The target was a type II toxin-antitoxin system toxin of the RelE/ParE family, from Halobacteria. Its site consisted mainly of two helical stretches, the loop joining them and neighbouring strand residues.

Target sequence: MPLTVSEVTLHTEYVFSDLSSSKFSDQDKEDVLDDVDELREQLTTWNRYLNQSLGTLTTDGPHTVYRRRVGDLRSYFVRDGDTLWCIGVGERKNTYDRDLDKIIKRADTL

Starting minibinder, 78 residues: MLLIDIYEGPPEPPTAVFVRVKDENGKLLAVFLVKILNPEVEEFKDRIFIVNLPKEGRKVVVENLKELIEFVEKEVSQ

Predicted complex (target, then binder):
């Protein structure tokens, strides 16, 4: 598996869904969007390896799921070809198990 | 003067966008979650938008891009 990607993007429909709760501030939403832009710079301009910019979270599923801390939130990423997708956001206080099933199902749709 | 940015991403055609509103100094004023009701309409400016206001428990329908911009400007000015 290649250690780098050529594109980083955010799935607006899935991330919109996760951020639709009244518990998320406007700053929380901005922080998620800004973090994707920062990650894109790290991986595609500075050519960092995935494991240098992301934590790897893998269970007994068909996909490698990556994660990043964004303040009190956690953003989730999966790879599809040369593109890294942000496909979910959850609260950092939640266990990975709660979020992971959702992320795996979304990854199947890419 | 307000700075308004529409974050429209994949998948195409977009069914959801983020509208970020900042003041002239770059201070974040709001991030609106906006659904697109009729993404198949070719011209983005002619699509119908649904603005989610979850803290108020409301959804607001605007009938084109001009109305969307007018709505978000008015909302942040109150």
């Amino acid at each position: 598996m290649p250690l780098t990607v050529s594109e980083v993007t955010l799935h607006t429909e899935y991330v919109f869904s996760d951020l639709s709760s009244s518990k998320f501030s406007d700053q929380d939403k901005e922080d998620v969007l800004d973090d994707v832009d920062e990650l894109r710079e790290q991986l595609t301009t500075w050519n960092r390896y995935l494991n240098q910019s992301l934590g790897t979270l893998t269970t007994d599923g068909p996909h490698t799921v990556y994660r990043r801390r964004v303040g009190d939130l956690r953003s989730y990423f999966v790879r599809d070809g040369d593109t890294l997708w942000c496909i979910g956001v959850g609260e950092r206080k939640n266990t990975y198990d709660r979020d992971l099933d959702k992320i795996i199902k979304r990854a199947d749709t890419l | 003067m307000l700075l308004i940015d529409i974050y429209e991403g994949p998948p195409e055609p977009p069914t959801a966008v983020f509208v970020r509103v900042k003041d002239e100094n770059g201070k974040l004023l709001a991030v609106f979650l906006v659904k697109i009701l009729n993404p198949e309409v070719e011209e983005f400016k002619d699509r119908i938008f649904i603005v989610n206001l979850p803290k108020e428990g409301r959804k607001v329908v605007v009938e084109n891009l001009k109305e969307l911009i007018e709505f978000v400007e008015k909302e942040v000015s109150q």

All structures and outcomes described here were computed, and none was measured.

In the starting complex, binder F18 and L33 lay against a hydrophobic patch around target F16 and L19. Binder R20 formed salt bridges with target E30 and D34, while the loop carrying binder P10 ran beside target T9 to T12. This design was the first reference, meaning the best design so far, from which each variant was made and against which it was judged.

V34→T, in the binder's third strand, left predicted binding about the same. Both valine and threonine only grazed target F16, so a polar group of similar shape probably had little to disturb.

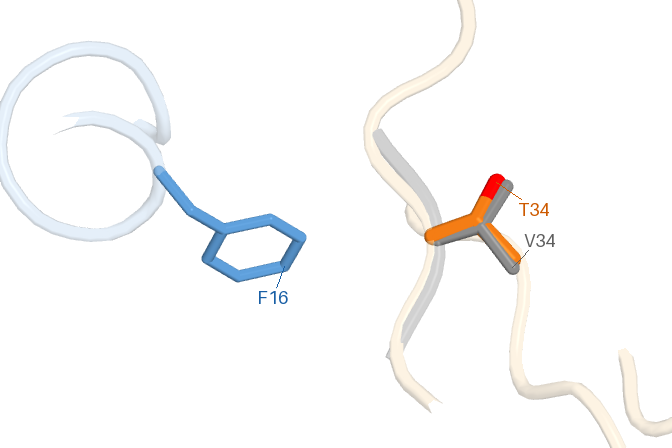
V34→T beside target F16, with the old side chain in gray, the new one in orange and target residues in blue. Here and below, any dashes link polar atoms that lie close in one sampled model; the text follows the consensus of the predictions, so the two can differ.

The loop substitution P10→L also made no appreciable difference. Leucine kept proline's packing against target T9 and W85 and its main-chain pairing with target T12. Having the amide hydrogen that proline lacks, it also paired with the backbone of target L10. That extra hydrogen bond brought no net predicted benefit.

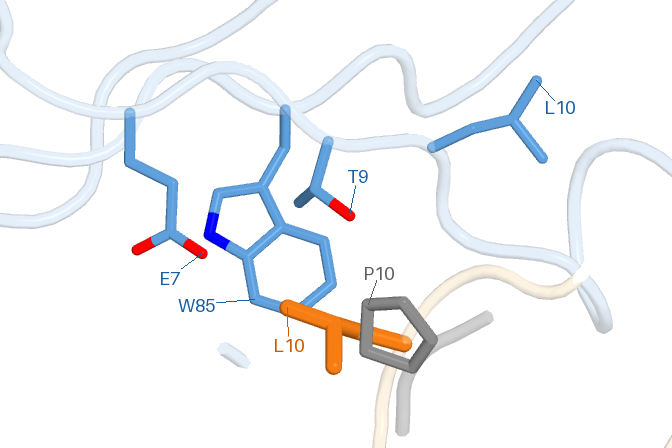
P10→L with target E7, T9, L10 and W85.

R20→K/L33→N, in the second and third strands, caused a large predicted loss. Lysine scarcely reached target E30 and D34, giving up both salt bridges. Asparagine hydrogen-bonded to target K29 and the L19 backbone but abandoned leucine's packing on target F16. The new polar bonds apparently could not repay what was lost, though the cost could not be divided between the substitutions.

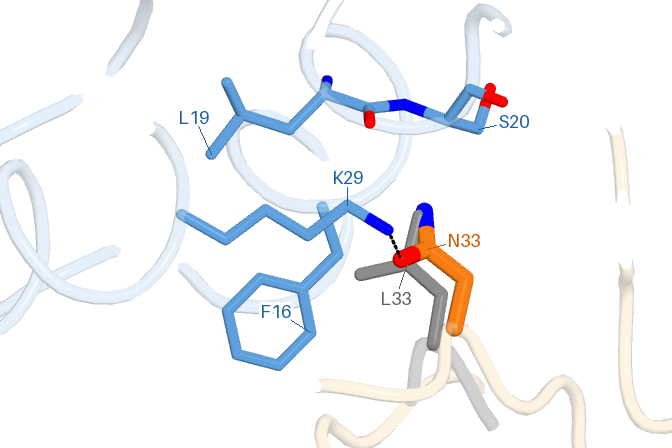
L33→N with target F16, L19, S20 and K29.

With L29→G, in the third strand, the modelled interaction became much weaker. Neither residue did more than brush target D26, and the only contact lost was between binder F18 and target T12, so the interface explained little. Glycine favors flexibility and may have destabilized the binder's sheet.

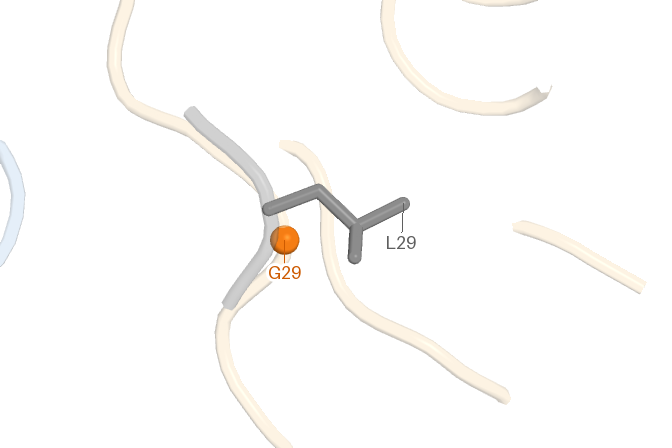
L29→G, with no target residue near enough to be drawn.

E8→K, in the loop after the first strand, gave a predicted gain and became the reference. Lysine, like glutamate, merely skirted target T12. No new contact accounted for the result, although reversing the charge may have suited this acid-rich target.

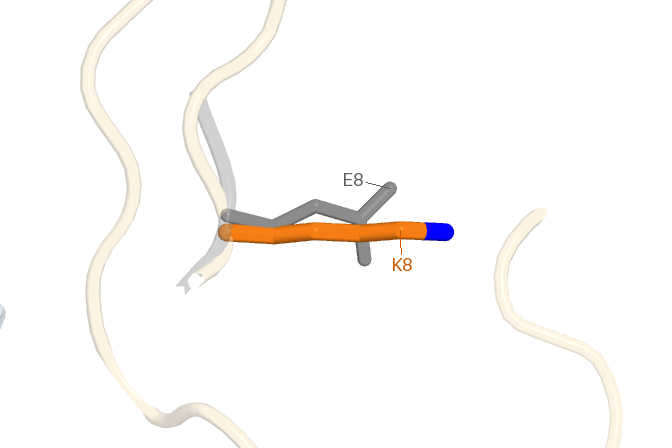
E8→K, with no target residue within drawing range.

The variant carrying A16→H, in the second strand, was predicted to bind better and replaced the reference. Histidine preserved the backbone hydrogen bond to target T12 and the packing on target F16, and it also reached target E13. The ring plausibly covered helix surface that a methyl group had left open.

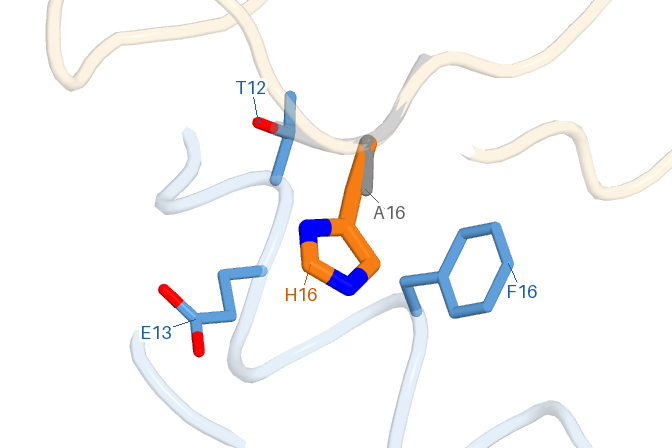
A16→H with target T12, E13 and F16.

On its own, R20→K weakened the modelled interaction. Lysine still lay against target L33 and paired with target D34, but the salt bridge to target E30 disappeared. Arginine's broad guanidinium group spans two carboxylates more easily than a single amine does, which may have mattered in this background.

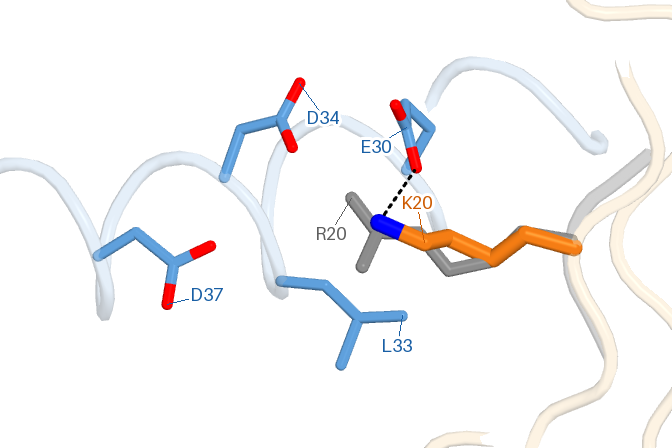
R20→K with target E30, L33, D34 and D37.

Predicted binding held steady with L33→I. Isoleucine retained the contacts with target F16, S20 and K29 and added target L19. Elsewhere contacts were traded: binder Y7 reached target F16, for example, while binder H16 lost its hydrogen bond to target T12. An equally large hydrophobic side chain seemed an adequate replacement, but it was not carried forward.

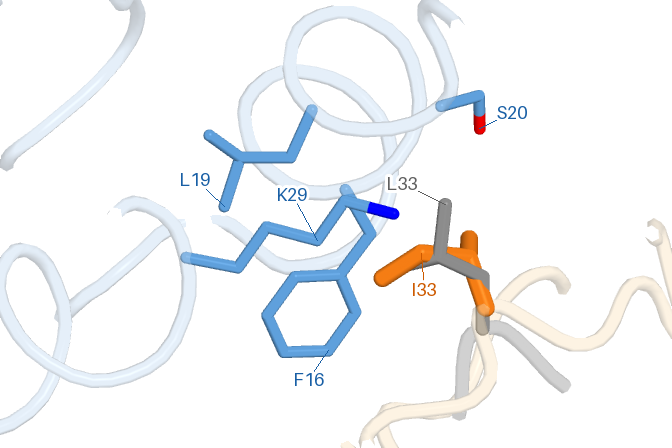
L33→I with target F16, L19, S20 and K29.

Y7→L/P11→V, in the first strand and the following loop, produced a predicted loss. Tyrosine had touched target L10, T12 and L33, whereas leucine reached only the last of these. Valine rested on target W85 in place of proline's contact with target H11, and binder P10 lost its hydrogen bonds to target T12. Either substitution could have pulled the loop out of register.

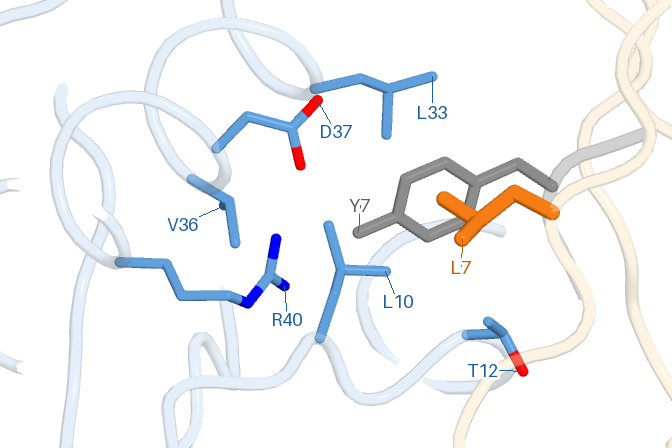
Y7→L with target L10, T12, L33, V36, D37 and R40.

P10→G/N52→H, in that loop and the fourth strand, strengthened the modelled interaction, and both substitutions entered the reference. Glycine gave up packing on target T9 and W85 but paired with the backbones of both target L10 and T12. Alongside it, binder P11 picked up target W85 and binder K8 gained a backbone hydrogen bond to target T12. Histidine settled against target F16, which asparagine had hardly touched. Better backbone pairing, fuller cover of that ring, or both could have been responsible.

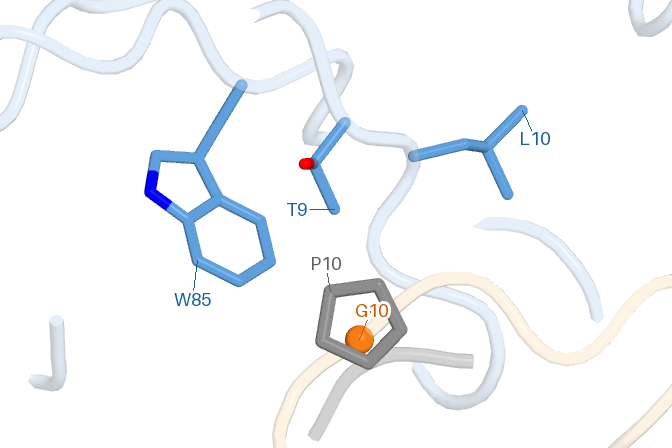
P10→G with target T9, L10 and W85.

The variant R20→S/K55→Y was predicted to bind far worse. Serine held no steady contact where arginine had bridged target E30 and D34. In the loop after the fourth strand, lysine had hydrogen-bonded to the backbone of target S22, whereas tyrosine made a backbone hydrogen bond with target T9, with the binder in a different pose. Removing two polar anchors together probably cost it the original orientation.

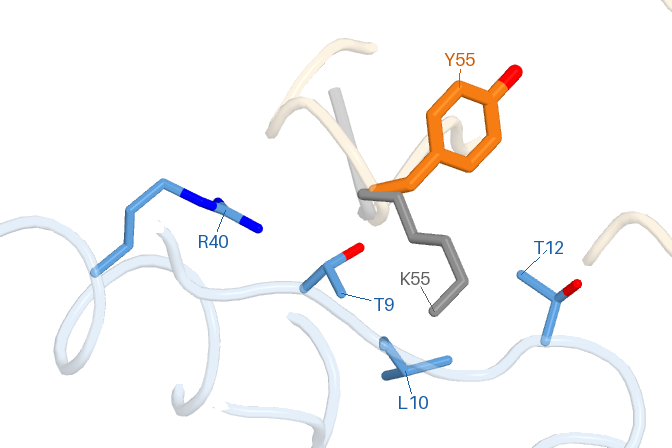
K55→Y with target T9, L10, T12 and R40, the old binder laid onto the new pose.

A predicted loss followed H16→A/L33→V. Alanine surrendered the contact with target E13, while valine kept leucine's partners, target F16, S20 and K29. New hydrogen bonds from binder Y7 to target D37 and from binder T15 to target E13 did not compensate. The result agreed with the earlier benefit of histidine alone, though the shorter valine may also have contributed.

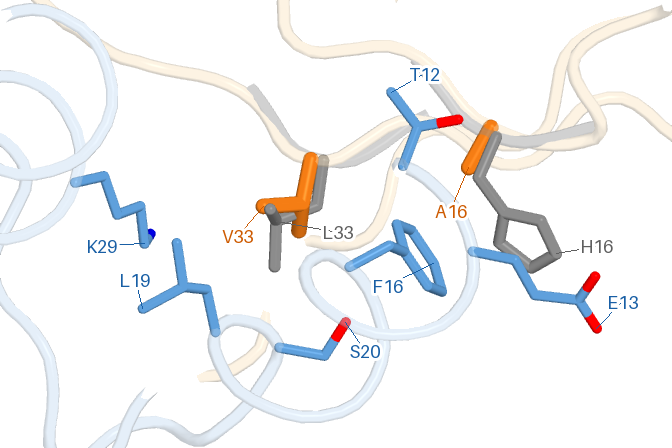
H16→A/L33→V with target T12, E13, F16, L19, S20 and K29.

F18→Y, in the second strand, made the modelled interaction weaker. Phenylalanine had nestled among target T12, V15, F16, L19 and L33. Tyrosine hydrogen-bonded to the backbone of target T12 and F16 and touched target L10, but lost target V15 and L19. Accommodating a hydroxyl probably shifted the ring away from part of its hydrophobic seat.

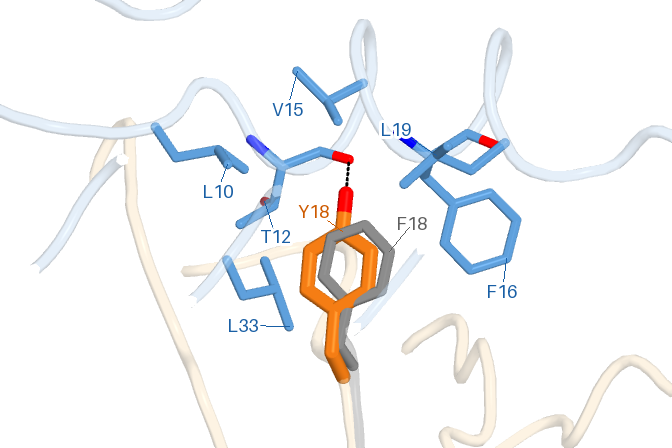
F18→Y with target L10, T12, V15, F16, L19 and L33.

For V31→D/P54→K, in the third strand and the loop after the fourth, the predicted loss was large. Valine had rested on target D26, K29 and E30, and proline on target S20 and S22. The variant could not be placed reliably, so its contacts were unknown. Repulsion between aspartate and the target's acids was one plausible cause, and loss of proline's rigidity another.

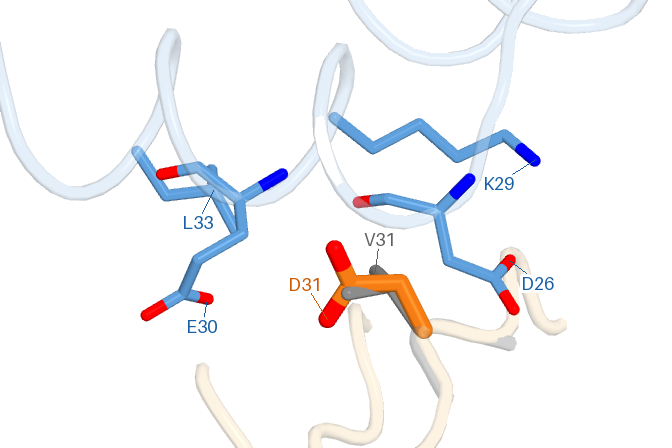
V31→D with target D26, K29, E30 and L33, the variant laid onto the earlier design's pose.

P11→L was essentially neutral in the prediction. Leucine took over proline's contacts with target H11 and W85. The loop gained a backbone hydrogen bond to target T9 and lost those from binder K8 and G10 to target T12, suggesting some latitude in how it lay.

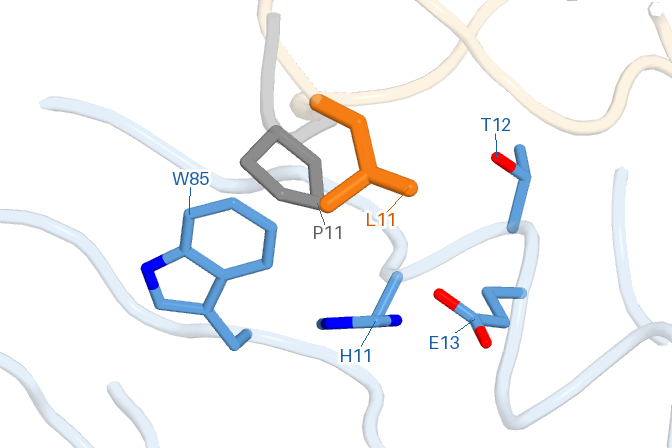
P11→L with target H11, T12, E13 and W85.

R20→K, repeated on the reference that now contained G10 and H52, left predicted binding about level. As before, lysine kept target L33 and D34 and lost the bridge to target E30. These contacts did not explain the different outcome, but the strengthened interface may have depended less on that bridge.

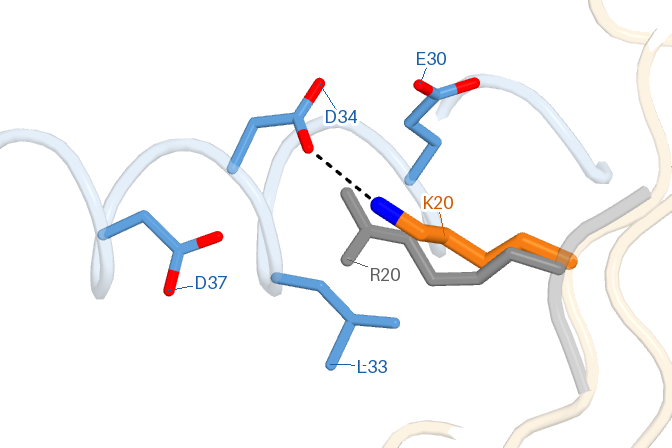
R20→K beside target E30, L33, D34 and D37.

The best design carried E8→K/P10→G/A16→H/N52→H. It was predicted to bind far better than the starting design, and its interface was modelled with confidence.

Final sequence: MLLIDIYKGGPEPPTHVFVRVKDENGKLLAVFLVKILNPEVEEFKDRIFIVHLPKEGRKVVVENLKELIEFVEKEVSQ

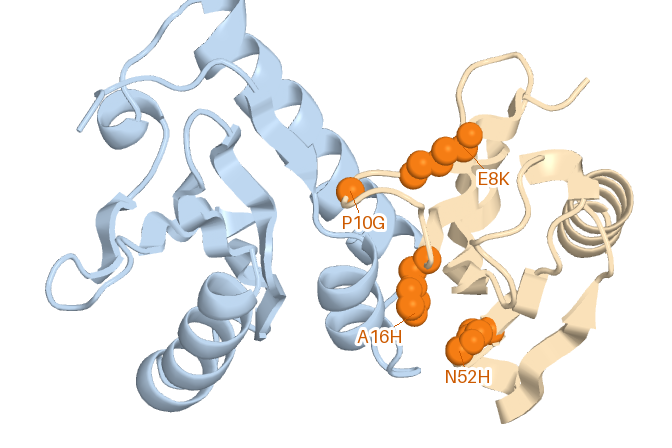
The whole final complex, with the target in pale blue, the binder in pale orange and the side chains that differ from the start as orange spheres.

Overall, the predictions favored a binder that surrounded target F16 and its hydrophobic neighbours, with phenylalanine at binder position 18, leucine or isoleucine at 33, and histidine at 16. Histidine at 52 and glycine at 10 were favored as a pair, one adding cover on that ring and the other pairing with the target backbone. Facing target E30 and D34, position 20 called for a long positive side chain, with arginine more dependable than lysine, and lysine was preferred to glutamate at position 8. Binder Y7, V31, P54 and K55 completed the interface and seemed best retained, although each was changed only alongside another residue. Leucine at 11 and threonine at 34 were tolerated. The predictions disfavored a hydroxyl on the ring at 18 and glycine in the strand at 29. On the less direct evidence of paired substitutions, they also argued against small polar residues at 20 or 33 and an acid at 31, opposite the target's own acids.